# A minibinder against DNA protection during starvation protein 1

The starting design is a helical minibinder of 77 residues, set against DNA protection during starvation protein 1 from Bacillota. All structures and binding effects described here are inferred by computation, not observed in experiments.

Target sequence: MKMYKVAFSLPYYGKLEEVCMVKNQQLVNFLNQLLSNQFVLYVKLHRYHWFIQGSNFLTLHQQFENMYLKVAHDIDEIAERILMIDGKPLATMVKYLKESTLEEANADDEEQEIMQQLLQDLLQIIMEIKTQGLPKAVELNDSPTEDLLIDIQGAFEKYTWMLRAYLKQ

Starting binder: MTVKEAFEQVAEEYGDEFSDEVIEALREFVEENEDELDAIDEPYDVMDELYNVPAENPEQAKGLVRLMRKLVKRLLQ

Computed backbone of the complex, before any changes:
Amino acid sequence: MKMYKVAFSLPYYGKLEEVCMVKNQQLVNFLNQLLSNQFVLYVKLHRYHWFIQGSNFLTLHQQFENMYLKVAHDIDEIAERILMIDGKPLATMVKYLKESTLEEANADDEEQEIMQQLLQDLLQIIMEIKTQGLPKAVELNDSPTEDLLIDIQGAFEKYTWMLRAYLKQ
Amino acid sequence: MTVKEAFEQVAEEYGDEFSDEVIEALREFVEENEDELDAIDEPYDVMDELYNVPAENPEQAKGLVRLMRKLVKRLLQ
Repeated sequence: MKMYKVAFSLPYYGKLEEVCMVKNQQLVNFLNQLLSNQFVLYVKLHRYHWFIQGSNFLTLHQQFENMYLKVAHDIDEIAERILMIDGKPLATMVKYLKESTLEEANADDEEQEIMQQLLQDLLQIIMEIKTQGLPKAVELNDSPTEDLLIDIQGAFEKYTWMLRAYLKQ
Repeated sequence: MTVKEAFEQVAEEYGDEFSDEVIEALREFVEENEDELDAIDEPYDVMDELYNVPAENPEQAKGLVRLMRKLVKRLLQ
């Protein structure tokens, strides 16, 4: 049996002629997981934007806003892409919390804790895109979904690069 | 602190929050990969190696990721 990374609960290797209909649903399921993660992250980024304090306040306050504005744009892009490929986007807070792989923010709003939690959330989403989302889009020849996922991954990789540099101090 | 030492502390402190299956899957991986994990200097890079833990279903994968994040946080302390 194949061994998979922990972020892969649905292995890529299940291919049959009827698999295109099954794989479309698998891609829709992944996009809904990603959408749910984006909504959870959106709320977390607002919390960080509001509660960040200290000598880096002006910079971090602006950076968290820049991030949640990007996330808000991506939320719309993901939901509309789900509709375009004949899926149904999740559209309630209860379903977002249920389907998200992220945890909501805890009460610890210390700057280092915030930055560590954010870094781990972004790394988790990047890994899920690379290992679950992109393979499904590629198998279906769904280039527009592939382009969307690559755009999100690239933006988040840039954020993690900056967060790692910040945390080195 | 070694990754194995951090794991045992996390398992003791948070074990009731996770299924035995999740705890044992991570334990087995940590014990089988002790040298590789301890060679990694940056705790956040340990997370990259931990993503190689096998998972059989989505719920187990979510539990494993939650436990792994607690392990990495312990390494940062």

The binder presents mainly its third and fourth helices. On helix 3, Y44 lies against target L119, Q120 and L167, D45 forms a salt bridge with target R164, and Y51 meets target M127. On helix 4, K62 hydrogen-bonds to the backbone of target K98, R69 engages target Q120, D121 and Q124, and K73 pairs with target E113. Several binder residues from Y51 to L64 also touch the target's N-terminal stretch around V6.

Each round is compared with the baseline, the best design up to that point.

## Round 1: Y44V and V65L

In a word, predicted binding with Y44V and V65L is worse. In the baseline, the binder's Y44 ring covers a largely nonpolar patch, while V65 rests on target Q124. The variant cannot be placed reliably, so its contacts are unknown. Valine may be too small for the patch, but either swap could be responsible.

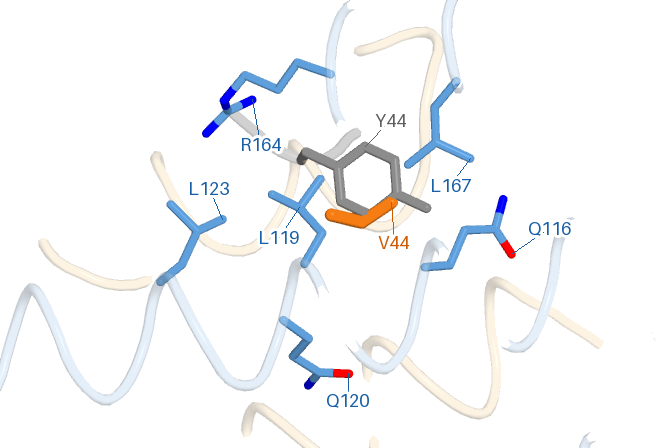
Y44V, with the old side chain in gray, the new one in orange, and target residues including L119, Q120, L123 and L167 in blue. In every panel, a dashed line is a polar contact in that particular model; some don't hold up in repeat predictions, and the text doesn't count them.

## Round 2: K73T

K73T is flagged for a possible gain in predicted affinity and becomes the baseline. Helix 4 gives up its salt bridge to target E113, and the threonine only grazes target Q120. The binder shifts, and its Y51, V53 and L64 let go of target V6. These losses do not explain the gain, though the shorter side chain may allow a better seating.

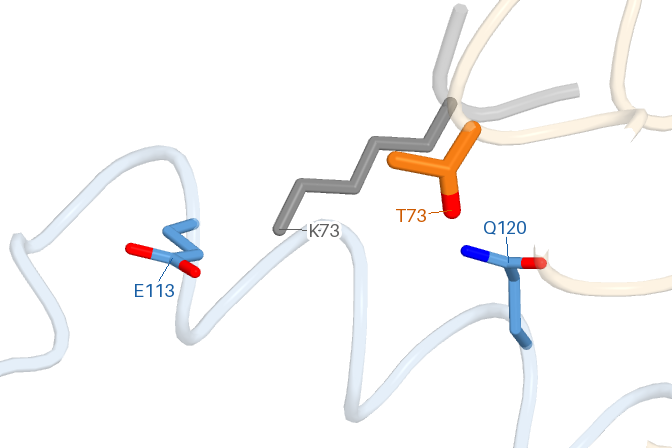
K73T beside target E113 and Q120.

## Round 3: A61L and K62L

Modelled against the target, the variant with A61L and K62L shows a loss in affinity. On helix 4, L61 reaches target Q132, where alanine had no stable partner. L62 leans on target T101 but cannot make lysine's hydrogen bonds to the backbone of target K98 and S100. Losing those bonds may outweigh the added packing, although the swaps are not tested separately.

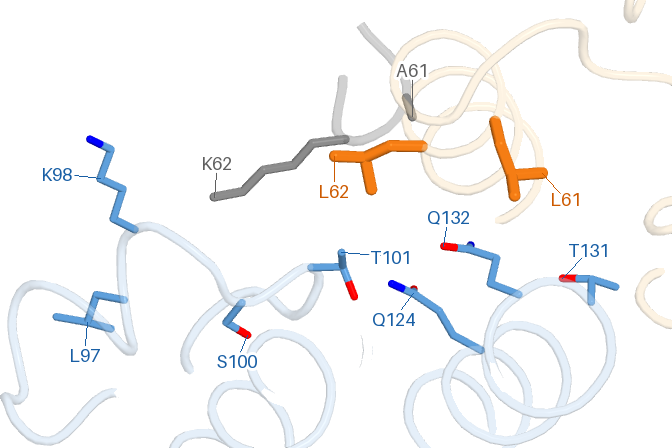
A61L and K62L, with target residues including K98, S100, T101 and Q132.

## Round 4: Y44I and E56L

Introducing Y44I and E56L leaves predicted affinity about the same, and the baseline stays. Isoleucine keeps the tyrosine's contacts with target L119 and L123 but loses Q120 and L167. The binder shifts, bringing its V72 against Q120. Binder position 56, in a loop, has no lasting contact before or after. An aliphatic side chain thus seems tolerable at position 44, at least in this pairing.

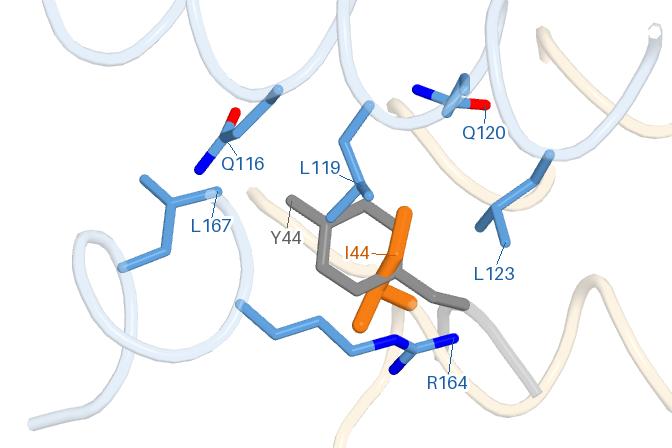
Y44I, with target residues including L119, Q120, L123 and L167.

## Round 5: E42M

The takeaway for E42M is that predicted binding deteriorates sharply. The binder's E42 sits in a loop without a consistent target partner, and the variant has no dependable bound arrangement. The contacts therefore leave this loss unexplained.

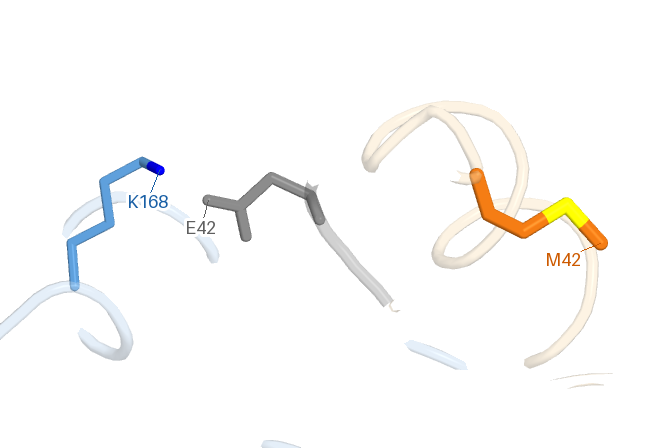
E42M near target K168, with the variant laid onto the earlier design's pose.

## Round 6: R69V

R69V likely disfavors complex formation, according to the prediction. From helix 4, the arginine forms a salt bridge with target D121 and a hydrogen bond with Q124. Valine can do neither, and the binder adopts a different pose, with V69 against target Q120, L123, Q124 and M127. Nonpolar contact appears to be a poor substitute for the polar bonds.

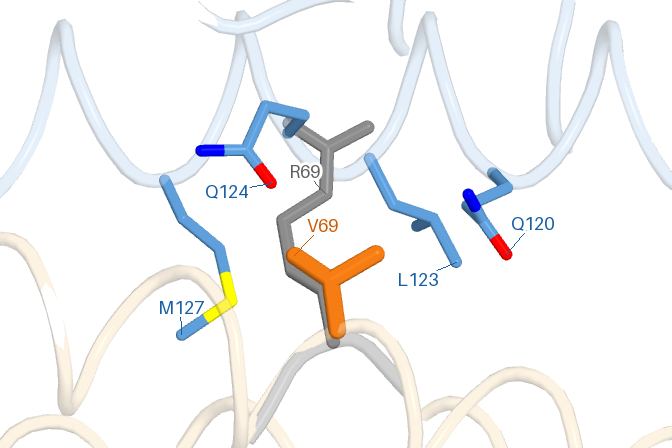
R69V with target Q120, L123, Q124 and M127, the old binder laid onto the new pose.

## Round 7: D45Y and N52E

Summed up in a word, the binding forecast for D45Y with N52E is worse. On helix 3, Y45 lies against target R164 and hydrogen-bonds to it, replacing the aspartate's salt bridge, while binder E42 picks up a bridge to that arginine. Binder position 52 holds no steady contact in either form. Removing the charge at 45 is a plausible cost, but an effect of N52E cannot be excluded.

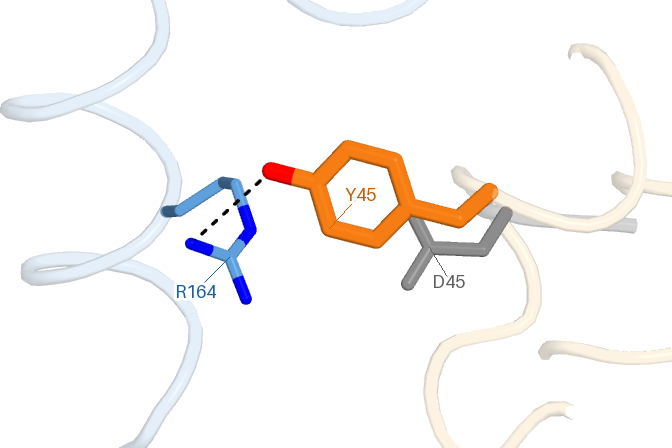
D45Y beside target R164.

## Round 8: Y51F

The prediction flags Y51F as a possible affinity gain, and it joins K73T in the baseline. The helix 3 tyrosine touched only target M127. After a shift in pose, phenylalanine reaches target Q124 and E128 as well. Without a hydroxyl that needs water or a bonding partner, the ring may settle more easily along this helix.

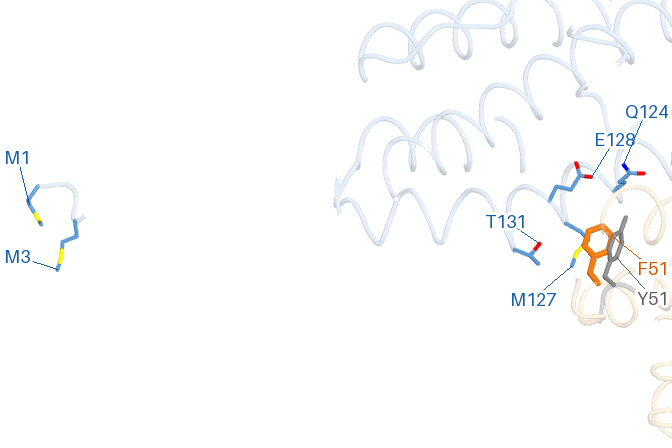
Y51F, with target residues including Q124, M127 and E128.

## Round 9: T73K

Assessed against the target, T73K gives a large loss in computed affinity. In the current baseline, binder T73 hydrogen-bonds to target Q120. The restored lysine merely brushes that glutamine and does not recover its bridge to target E113. Together with round 2, this suggests that a short polar side chain fits here better than a long, charged one.

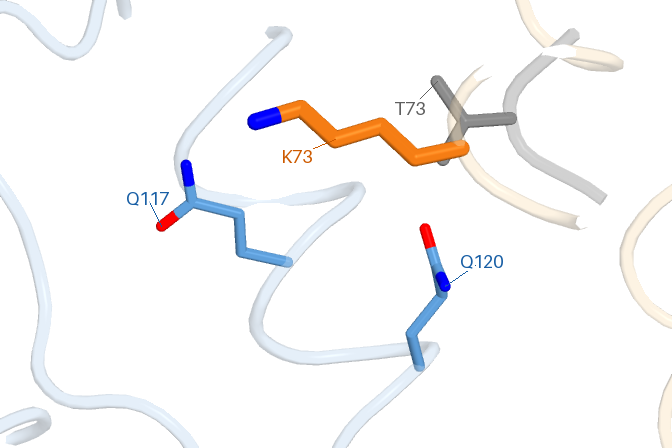
T73K beside target Q117 and Q120.

## Round 10: D48E and P58R

Introducing D48E and P58R increases predicted affinity, and both are carried forward. On helix 3, the longer glutamate keeps the aspartate's contact with target M127 and adds a salt bridge to R164. On helix 4, where proline had no regular partner, R58 pairs with the charge of target E99 and hydrogen-bonds to its backbone.

The pose shifts, so binder M47 meets target Q120, L123 and Q124, while binder F51 leaves target E128. Both swaps supply complementary charges, and neither can be credited alone.

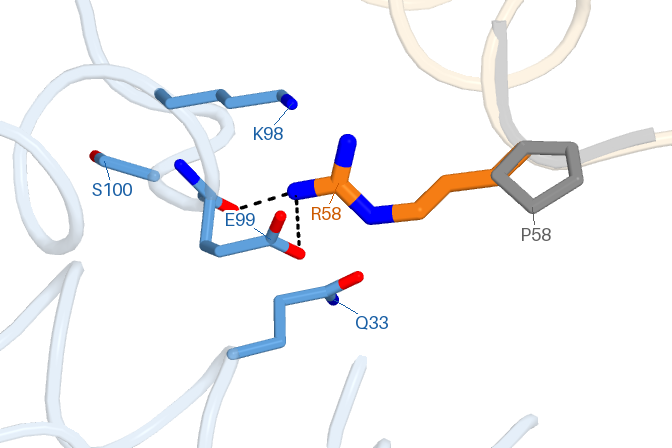
P58R with target Q33, K98, E99 and S100.

## Round 11: Y44S and E48K

For Y44S with E48K, the takeaway is a steep decline in predicted binding. Serine hydrogen-bonds to target R164 but abandons the leucine-rich patch that tyrosine covered. K48 still touches target M127, yet puts a positive charge beside R164 in place of a salt bridge. Binder M47 also loses target L123 and Q124. Lost packing and repulsion may both contribute, despite some new contacts elsewhere.

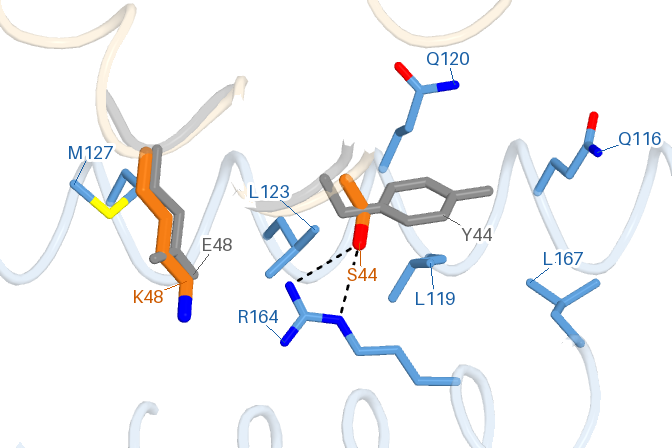
Y44S and E48K, with target residues including L119, L123, M127 and R164.

## Round 12: Y44F

Y44F is expected to leave complex formation essentially unaffected, so the baseline keeps tyrosine. Phenylalanine preserves the contacts with target L119, Q120, L123 and L167 and adds Q116. The hydroxyl appears dispensable, which points to nonpolar bulk as the useful feature here.

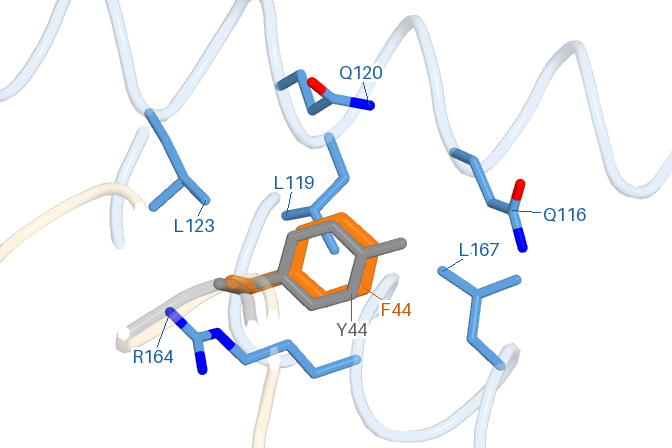
Y44F, with target residues including Q116, L119, L123 and L167.

## Round 13: R69T

Put briefly, predicted binding with R69T is far worse. The baseline arginine hydrogen-bonds to target Q117 and Q124 and bridges to D121, whereas threonine retains only the packing against Q120. As the binder shifts, its Y44 loses target L119 and Q120, and its D45 loses target R164. New contacts around target M127 and T131 apparently do not compensate. As in round 6, arginine seems to help set the whole pose.

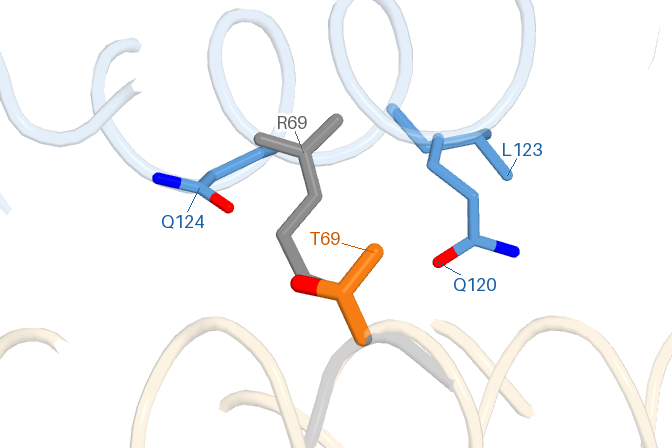
R69T with target Q120, L123 and Q124, the old binder laid onto the new pose.

## Round 14: Y44H

Y44H draws a flag for a possible loss of modelled affinity. Histidine keeps target L119, Q120 and L123 but loses L167, and binder M47 slips off L123. Isoleucine also lacked the L167 contact in round 4 without a net penalty, so histidine's greater polarity beside the leucines is the likelier cause.

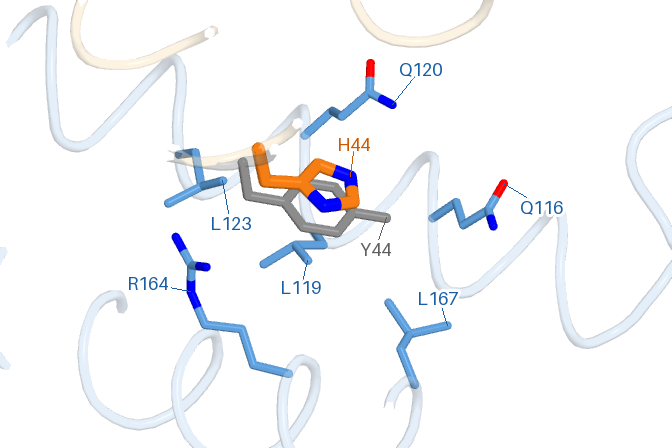
Y44H, with target residues including L119, Q120, L123 and L167.

## Round 15: F51L

Set against the target, variant F51L shows a large drop in predicted affinity. Leucine maintains the contact with target M127 but no longer reaches Q124. Hydrophobicity alone seems insufficient at this helix 3 position, where a broad, flat ring may span the surface better.

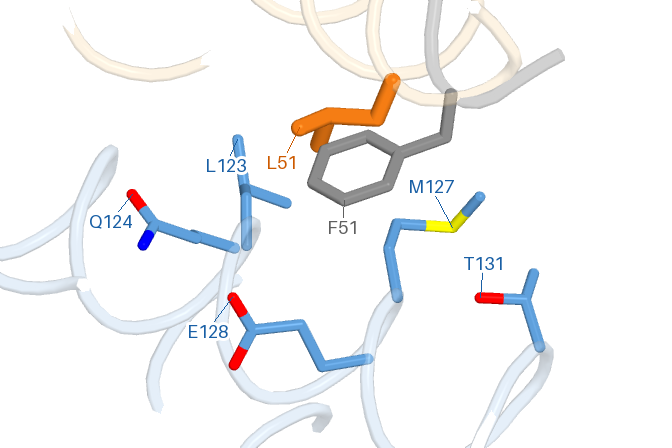
F51L, with target residues including Q124 and M127.

## Round 16: A61Y

Introducing A61Y raises predicted affinity, and the swap is kept. Alanine made no sustained contact from helix 4, whereas tyrosine lies against target T101 and E128 and hydrogen-bonds to E128. It probably fills unused space while offering the carboxylate a donor. Leucine here, tested only alongside K62L, could not provide such a bond.

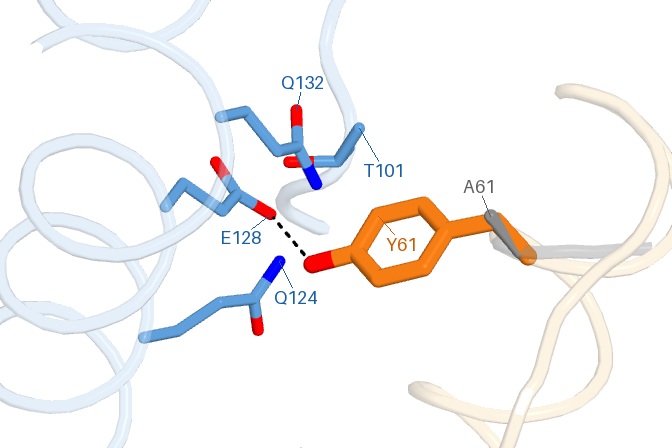
A61Y with target T101, Q124, E128 and Q132.

## The design with D48E, Y51F, P58R, A61Y and K73T

The round 16 design is the best of the series, with predicted binding far better than that of the start.

Final binder: MTVKEAFEQVAEEYGDEFSDEVIEALREFVEENEDELDAIDEPYDVMEELFNVPAENREQYKGLVRLMRKLVTRLLQ

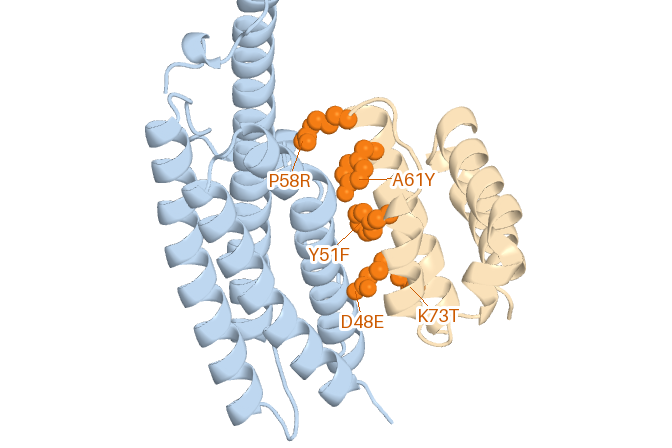
The whole final complex, with the target in pale blue, the binder in pale orange, and side chains that differ from the start as orange spheres.

## What this target wants from a binder

The predictions favor nonpolar packing along the target helix from L119 to M127, flanked by matched charges and hydrogen bonds. On binder helix 3, position 44 prefers a sizeable hydrophobic side chain: tyrosine, phenylalanine or possibly isoleucine. Position 51 does best with phenylalanine, and M47 packs between them. The favored design points acids at 45 and 48 toward target R164.

On binder helix 4, the predictions favor arginine at 69 for target Q117, D121 and Q124, tyrosine at 61 for target E128, and threonine at 73 for target Q120. Binder R58 and K62 engage target E99 and K98, respectively. Their support, like that for the acids, comes only from paired swaps.

The same predictions argue against histidine at 44, leucine at 51, short replacements for R69, lysine at 73 and methionine at 42. With less certainty, they also discourage small side chains at 44, a positive charge facing target R164, and trading the backbone bonds of binder K62 for nonpolar contact.